User: The target is the regulatory protein RecX from Sporomusaceae.

Target sequence: MTSNSSTALHDAVKLLAGRSLSEKELLTKLRQKGWEEQEVSAALDKLRLRGYINDEALCRQLFTAYINSSKHGLKYILAKLKNRGLDISLIQNEIVDYDYQSEYERALIMAQRKFARQTEVAQDKIARFLLTKGFTNSTVVKVINEITGQV

Starting minibinder: DETLEEIFEELEDEDSSGLSELRRRLKRAAENRDKEELRKIFKFVFAFPDDSEDFSEIRYAVLTALLALD

Co-folded model of the target and the binder:
């Protein structure tokens, strides 16, 4: 049984200590704990003003982590960032210099590995595999053309 | 005195001395009301991948120390 003497700010600090959170994620968790909207707003304002939450920094950190994992395409990354409560304008700022050539090269390697033992592969199977990984449509078309046109 | 970079290397190597040194620096900074050092520690611990209870405790301590100095 937890103490009833905490404040919304105290709970926000405990939540942040456990995990990096967006402002929207923190707001949602404080509401779920039953704090009144004014108390939630005051806690978030204090943390934001003093730089202890920073959605721009979190967005950049997460985007870099997804790029470094190399397992997914841009569409997957964008959906994951949106699901973390990050604003679309922040997400768009990160994709300005996205390396679409690297995306193509990663997708090609993954598709070649997935279908390595098949002498003839239906294009729709390749497309479904790559789209599930969140690669862009242009990447999917390029990979299909490479794999199916190389005989 | 170790630098934050040296502490980072110890944490990447899963060497427990990095956590001990980080706690020591945090305690010293809090006792001295050294807001600049506390902010350096804050940036370091919130940028480091967070999975452990030990880091949660350190992040909680540094943030509460910073808020107390406001």
């Amino acid at each position: 049984m937890t103490s009833n003497s905490s404040t919304a700010l105290h709970d926000a600090v405990k939540l942040l200590a456990g995990r990096s959170l967006s402002e929207k994620e923190l707001l949602t968790k404080l509401r779920q704990k039953g704090w009144e909207e004014q108390e939630v707003s005051a806690a978030l304002d204090k943390l934001r003003l003093r730089g202890y939450i920073n959605d721009e920094a979190l967005c950049r950190q997460l985007f870099t982590a997804y790029i470094n994992s190399s397992k997914h395409g841009l569409k997957y990354i964008l959906a994951k960032l949106k699901n973390r409560g990050l604003d679309i304008s922040l997400i768009q700022n990160e994709i300005v210099d996205y390396d679409y050539q690297s995306e193509y090269e990663r997708a090609l390697i993954m598709a070649q590995r997935k279908f390595a033992r098949q002498t003839e592969v239906a294009q729709d199977k390749i497309a479904r595999f790559l789209l599930t990984k969140g690669f862009t449509n242009s990447t999917v078309v390029k990979v299909i053309n490479e794999i199916t046109g190389q005989v | 005195d170790e630098t934050l970079e040296e502490i980072f290397e110890e944490l990447e190597d899963e060497d427990s001395s990095g956590l001990s040194e980080l706690r020591r620096r945090l305690k010293r900074a809090a006792e001295n009301r050294d807001k600049e050092e506390l902010r350096k520690i804050f940036k370091f611990v919130f940028a480091f991948p967070d999975d452990s209870e030990d880091f949660s405790e350190i992040r909680y301590a540094v943030l509460t120390a910073l808020l107390a100095l406001d």

Expert: All structures and outcomes discussed here are computed predictions, and none is verified by measurement.

User: Binder Arg23, in helix 2, has no steady contact with the target. Is the Arg23Thr variant worth synthesizing if my goal is tighter binding?

Expert: Yes, it is predicted to bind better, and it becomes the baseline. Thr23 makes no steady contact either. Elsewhere, binder Pro49 now rests against target Gln61 and Leu62, while binder Ser56 and Arg59 lose hydrogen bonds to the backbone of target Ala17. The benefit is presumably indirect.

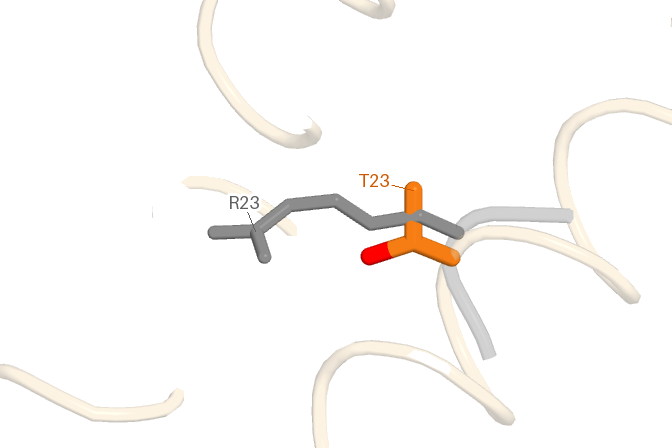
Arg23Thr is shown with the old side chain gray and the new one orange; target residues, blue in close-ups, are too distant to appear. Only one of the repeated predictions is pictured each time, with dashes for its possible hydrogen bonds; the text follows the consensus of the predictions, so the two can differ.

User: Binder Asp1 hydrogen-bonds to target His10, and Tyr60 in binder helix 4 lies against target His10, Val13, Lys14 and Ala17. Which way does binding move with Asp1Val plus Tyr60Trp?

Expert: Sharply downward, by prediction. Val1 lets go of His10, Trp60 keeps its neighbors except Ala17, and binder Pro49 leaves target Gln61. The lost hydrogen bond and the bulkier ring could each contribute.

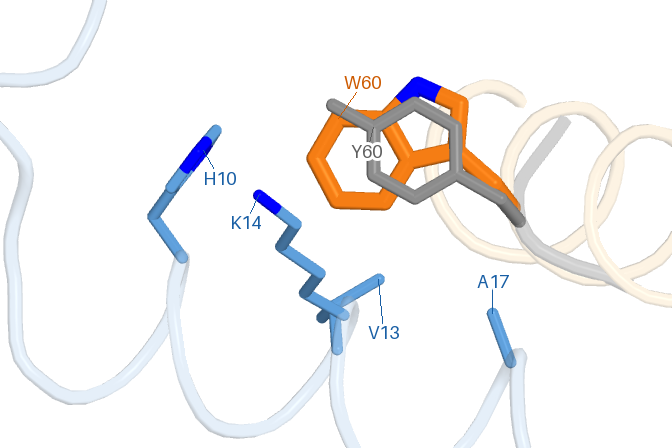
Tyr60Trp is shown with target His10, Val13, Lys14 and Ala17.

User: Leu67 in binder helix 4 touches target Tyr52. Is Leu67Met worth pursuing, together with Asp1Gln at the His10 contact?

Expert: No, it is predicted to bind worse. Met67 keeps Tyr52 and reaches target Leu9, while Gln1 leaves His10 and only grazes target Asn4, Ser5 and Ser6. Flexible methionine may cost more to hold in place, but either mutation could be responsible.

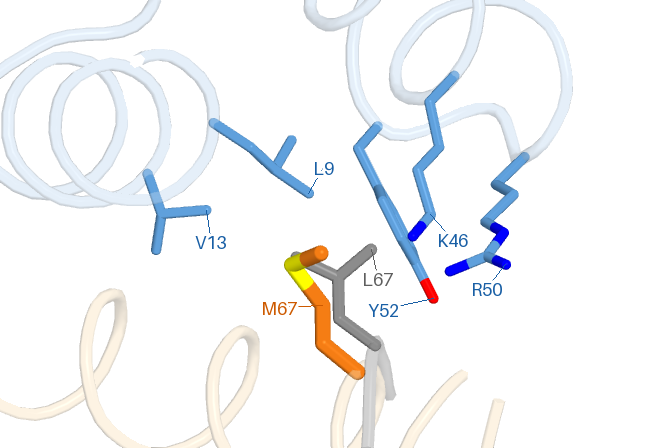
Leu67Met is shown with target Leu9, Val13, Lys46, Arg50 and Tyr52.

User: Phe46 in binder helix 3 sits against target Leu16. Does Phe46Val improve affinity?

Expert: No, predicted affinity drops steeply. The binder has no reliable placement, so its new contacts are unknown. Valine is probably too short to cover the leucine as the aromatic ring does.

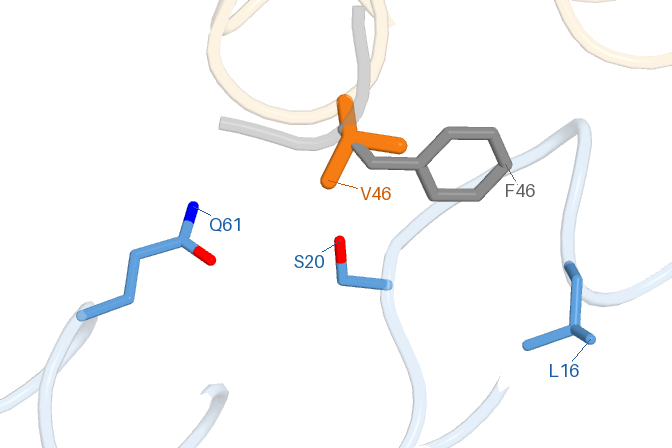
Phe46Val is shown with target Leu16, Ser20 and Gln61.

User: Leu63 in binder helix 4 nestles among target Val13, Leu16 and Tyr52. Suppose Leu63Glu is introduced with Tyr60Phe, at the ring beside target His10 and Lys14. What happens?

Expert: Binding is expected to weaken greatly, and no dependable bound arrangement emerges. Burying a charge in a hydrophobic patch is a plausible cause, although the loss of the tyrosine hydroxyl may matter too.

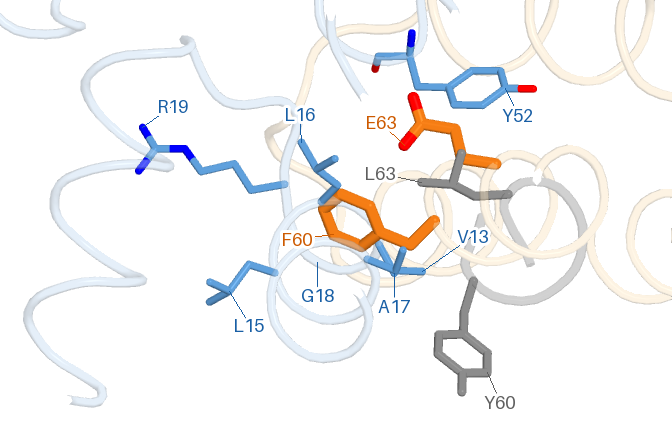
Tyr60Phe and Leu63Glu are laid onto the earlier design's pose, near target residues including Val13, Leu16, Ala17 and Tyr52.

User: Is Leu63Arg alone, at that same patch, worth synthesizing?

Expert: No, it is predicted to bind far worse. Its position on the target is again uncertain. Both charged replacements fit the inference that this site needs a nonpolar side chain, though only arginine appears on its own.

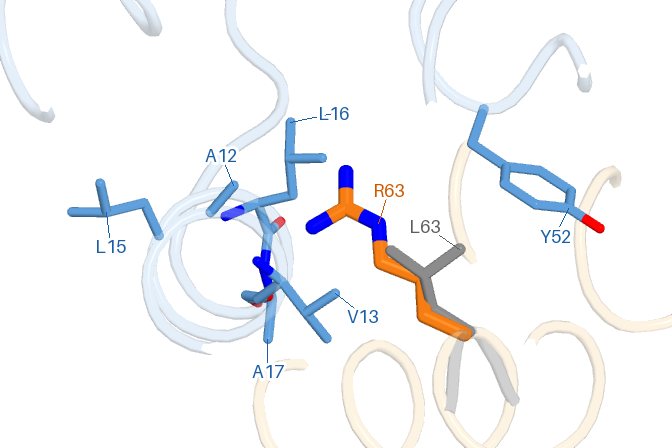
Leu63Arg is laid onto the earlier design's pose, near target residues including Val13, Leu16 and Tyr52.

User: Leu66 in binder helix 4 touches target Tyr52, and the binder's terminal Asp70 forms a salt bridge with target Arg50. In which direction do Leu66Phe and Asp70Ser take binding?

Expert: Far downward in the prediction, with no trustworthy contacts to read. Serine cannot keep the charge pair, and phenylalanine may crowd Tyr52, but their effects cannot be separated here.

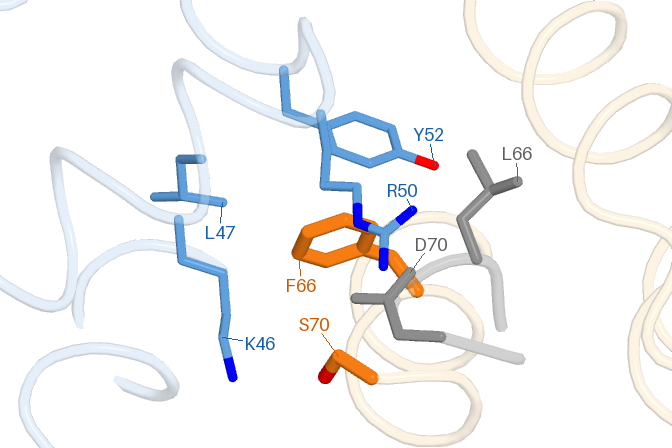
Leu66Phe and Asp70Ser are shown with target Lys46, Leu47, Arg50 and Tyr52.

User: Binder loop residue Phe48 just brushes target Ser20. Is Phe48Leu worth pursuing alongside Asp1Gln, which replaces the partner of target His10?

Expert: Not for binding, which is predicted to stay about the same, so neither mutation is kept. Gln1 has no steady contact, and Leu48 grazes target Gln61. Binder Pro49 leaves target Gln61 and Leu62, while binder Asp50 meets target Arg19. The Asp1 hydrogen bond seems either dispensable or compensated for.

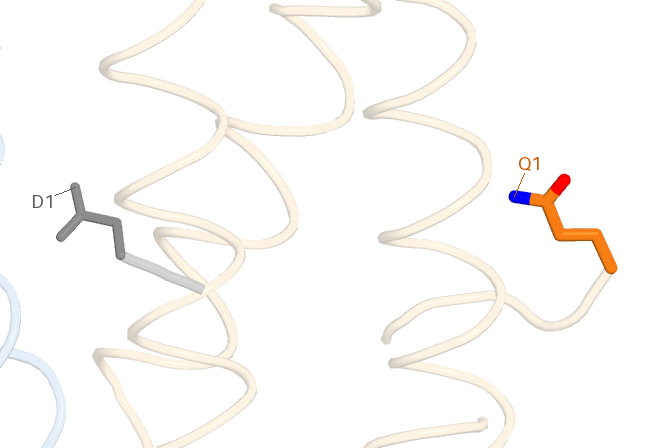
Asp1Gln is shown with the old binder laid onto the new pose and no target residue close enough to draw.

User: Phe42 in binder helix 3 leans on target Tyr52. Does affinity improve with Phe42Ile plus Asp1Glu at the His10 contact?

Expert: No, computed affinity falls a long way, and the complex cannot be placed with confidence. Branched isoleucine may fit Tyr52 less well than a flat ring, though a contribution from Glu1 remains possible.

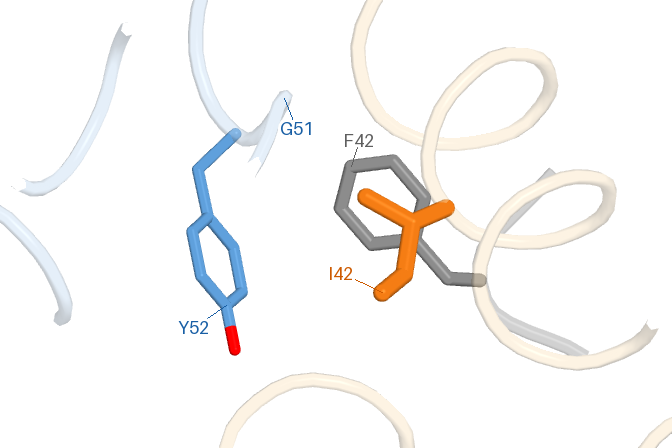
Phe42Ile is shown with target Gly51 and Tyr52.

User: Ser56 in binder helix 4 lightly touches target Ala17 and Gly18. What happens if Ser56Val comes with Asp70Glu, at the salt bridge to target Arg50?

Expert: Binding is expected to weaken. Val56 sits more fully against Ala17 and Gly18, and Glu70 keeps the bridge while adding a hydrogen bond to target Tyr52. Binder Pro49 loses target Gln61, but the contacts do not clearly explain the decline.

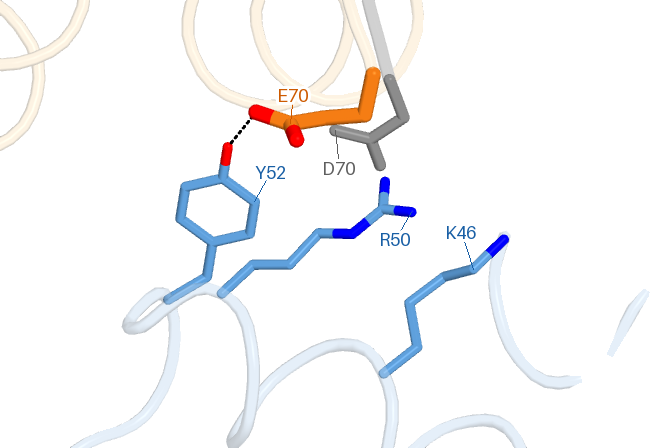
Asp70Glu is shown with target Lys46, Arg50 and Tyr52.

User: Binder loop residue Asp51 forms a salt bridge with target Arg19. Is Asp51Asn worth synthesizing?

Expert: Yes, it is expected to bind better, and it joins Arg23Thr in the baseline. Asn51 has no steady contact, and binder Asp50 takes over the bridge to Arg19. Removing one of two adjacent negative charges may ease repulsion in the loop while preserving the pairing.

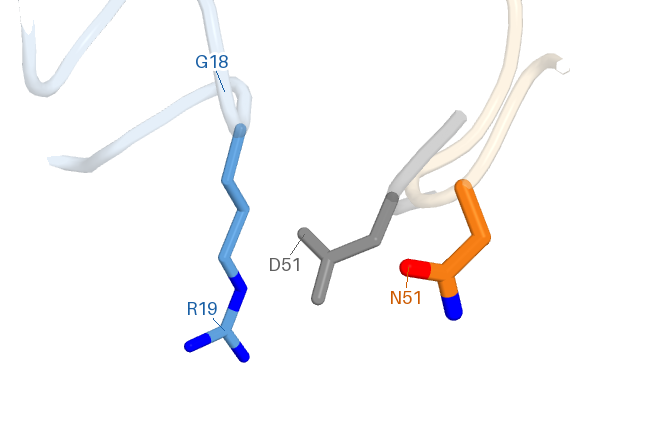
Asp51Asn is shown with target Gly18 and Arg19.

User: Binder Asp70 still pairs with target Arg50. Which way does Asp70Ile move binding?

Expert: Steeply downward, as modelled, leaving the bound geometry unresolved. Isoleucine's side chain cannot pair with arginine, which suggests that the acid matters here.

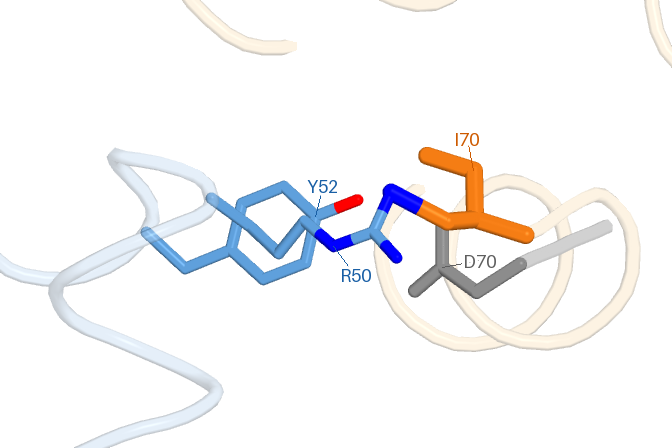
Asp70Ile is shown with target Arg50 and Tyr52.

User: The binder's own Ser20, in helix 2, has no lasting target contact. Is Ser20Val worth pursuing?

Expert: Not for binding, which is predicted to be about unchanged, so the baseline stays. Val20 also has no steady partner. The bridge from binder Asp50 to target Arg19 disappears at no apparent cost.

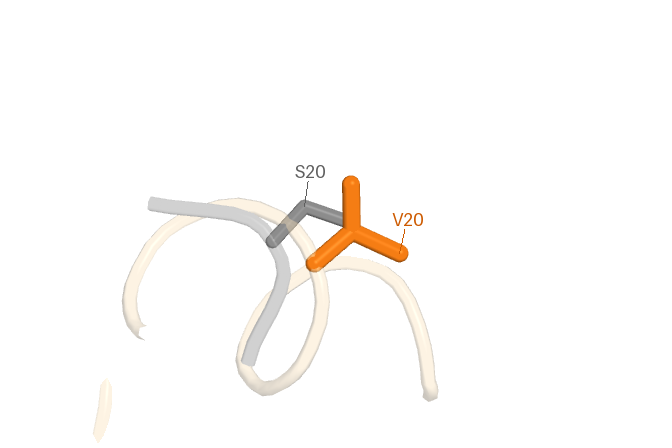
Binder Ser20Val is shown with no target residue near enough to draw.

User: Ser17, also in binder helix 2, likewise lacks a steady contact. Does Ser17Gly improve affinity?

Expert: No, expected affinity holds steady, and the mutation is not kept. Gly17 gains no contact, consistent with a position outside the interface.

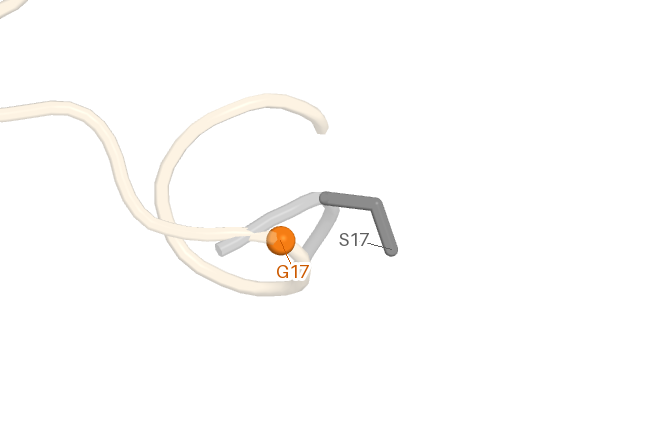
Ser17Gly is shown with no target residue in range.

User: Ala47 in binder helix 3 grazes target Gln61. Suppose Ala47Gly is introduced. What happens to binding?

Expert: Little change is predicted, so Ala47 stays. Gly47 still grazes Gln61, suggesting that the methyl group adds little. Binder Arg59 regains its hydrogen bond to the backbone of target Ala17, while binder Asp50 loses its bridge to target Arg19.

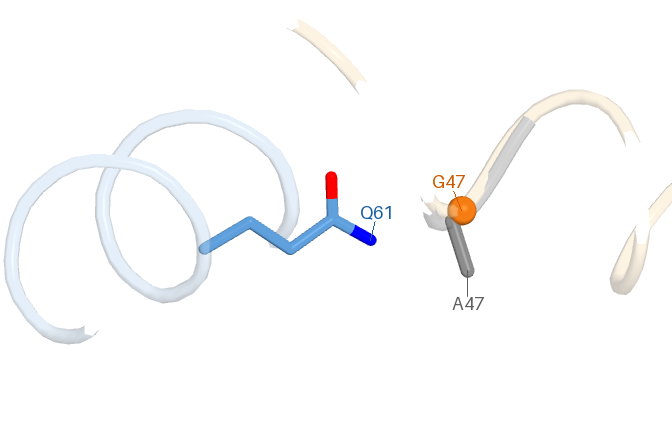
Ala47Gly is shown with target Gln61.

User: Thr64 in binder helix 4 has a glancing contact with target Val13. Is Thr64Tyr worth synthesizing?

Expert: No, it is predicted to bind worse. Tyr64 only brushes target His10, so the large ring seems to add bulk without finding a surface to cover.

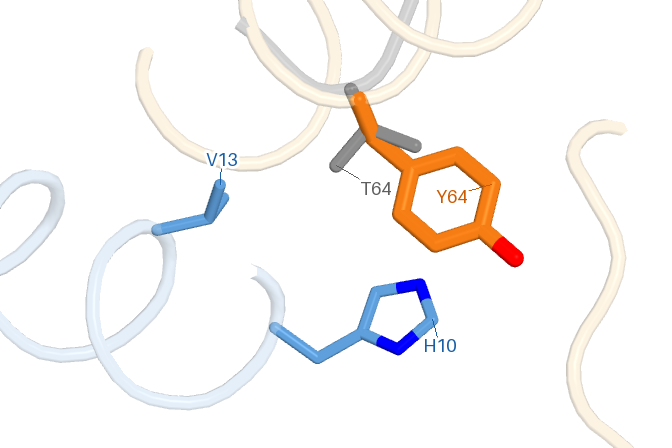
Thr64Tyr is shown with target His10 and Val13.

User: Binder Tyr60 spans target His10, Val13, Lys14 and Ala17. What direction does binding take with Tyr60Trp alone?

Expert: Downward, by prediction. Trp60 again loses Ala17 while retaining the others, and the bridge from binder Asp50 to target Arg19 goes. The larger indole probably fits this stretch of helix less well than tyrosine.

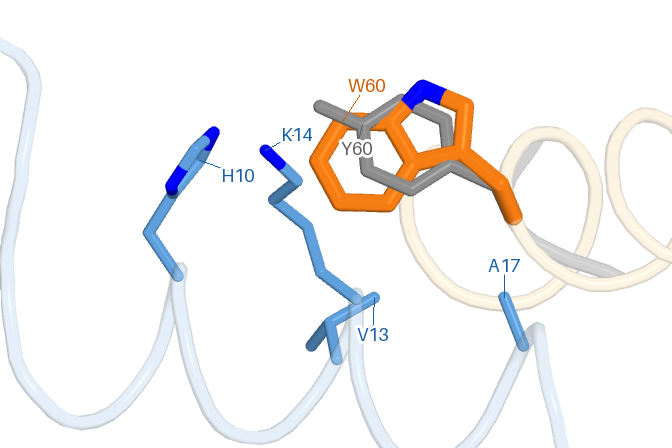
Tyr60Trp is shown beside target His10, Val13, Lys14 and Ala17.

User: Is Tyr60Trp worth pursuing when paired with Leu63Thr, where the leucine contacts target Val13, Leu16 and Tyr52?

Expert: No, it is expected to bind far worse, with no reliable placement on the target. The drop exceeds that of Tyr60Trp alone, suggesting that small, polar threonine fills the hydrophobic patch poorly.

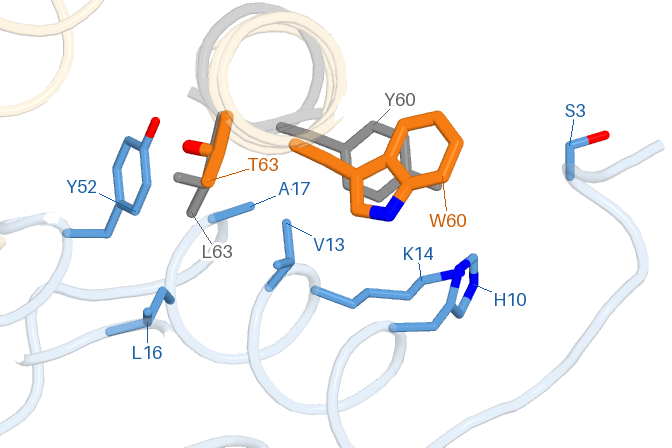
Tyr60Trp and Leu63Thr are shown with target residues including His10, Val13, Leu16 and Tyr52.

User: Neither binder Ser20 nor binder loop residue Glu53 has a steady target contact. Does Ser20Val plus Glu53Pro improve affinity?

Expert: Yes, predicted affinity improves, and both enter the baseline. Neither new residue holds a target contact, but binder Asn51 now rests on target Gly18 and hydrogen-bonds to its backbone, and binder Arg59 bonds to the backbone of target Leu16. Binder Asp50 loses salt bridges to target Arg19 and Arg84. Since Ser20Val alone changes little, proline is the likelier cause, perhaps by stiffening the loop in a useful shape.

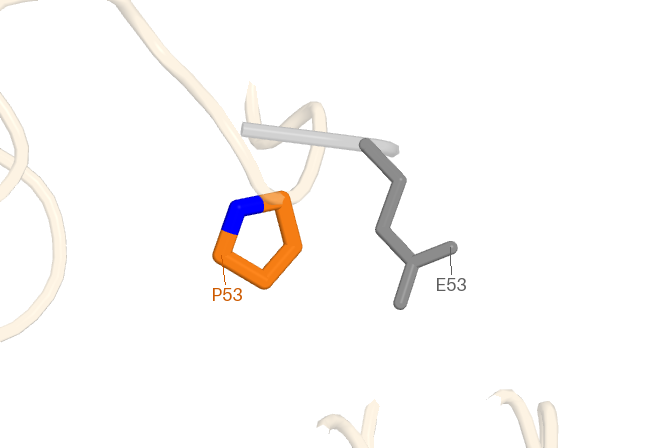
Glu53Pro is shown with no target residue close enough to appear.

User: Which design is best overall?

Expert: The one carrying Ser20Val, Arg23Thr, Asp51Asn and Glu53Pro. It is predicted to bind far better than the start, with a confidently modelled interface.

Its sequence is: DETLEEIFEELEDEDSSGLVELTRRLKRAAENRDKEELRKIFKFVFAFPDNSPDFSEIRYAVLTALLALD

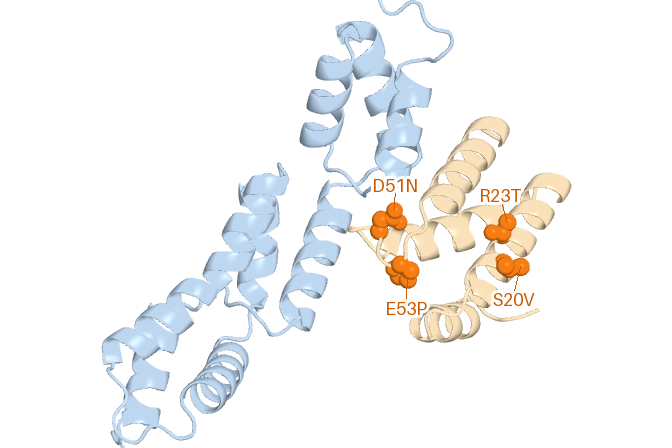
The whole final complex shows the target in pale blue and the binder in pale orange, with side chains that differ from the start as orange spheres.

User: What does this target want from a binder?

Expert: The predictions favor hydrophobic cover for target Val13, Leu16 and Tyr52, supplied by the binder's aromatic Phe42 and Phe46 and its leucines at 63, 66 and 67. They prefer tyrosine to tryptophan at binder position 60, against target His10, Val13 and Lys14, and favor Asp70 opposite target Arg50. Around this core, binder Arg39 hydrogen-bonds to the backbone of target Arg50, and binder Asn51, Ser56 and Arg59 bond to the target backbone from Leu16 to Gly18. Binder Pro49 lies against target Gln61 and Leu62.

The predictions argue against charged or small polar residues at binder position 63, a small side chain at 46, extra bulk at 60 or 64, and loss of the acid at 70. The evidence at 42, 66 and 67 is less certain because it comes from paired mutations. The predicted gains come from leaving the core intact and adjusting its surroundings, with threonine at 23, neutral asparagine at 51 and probably proline at 53.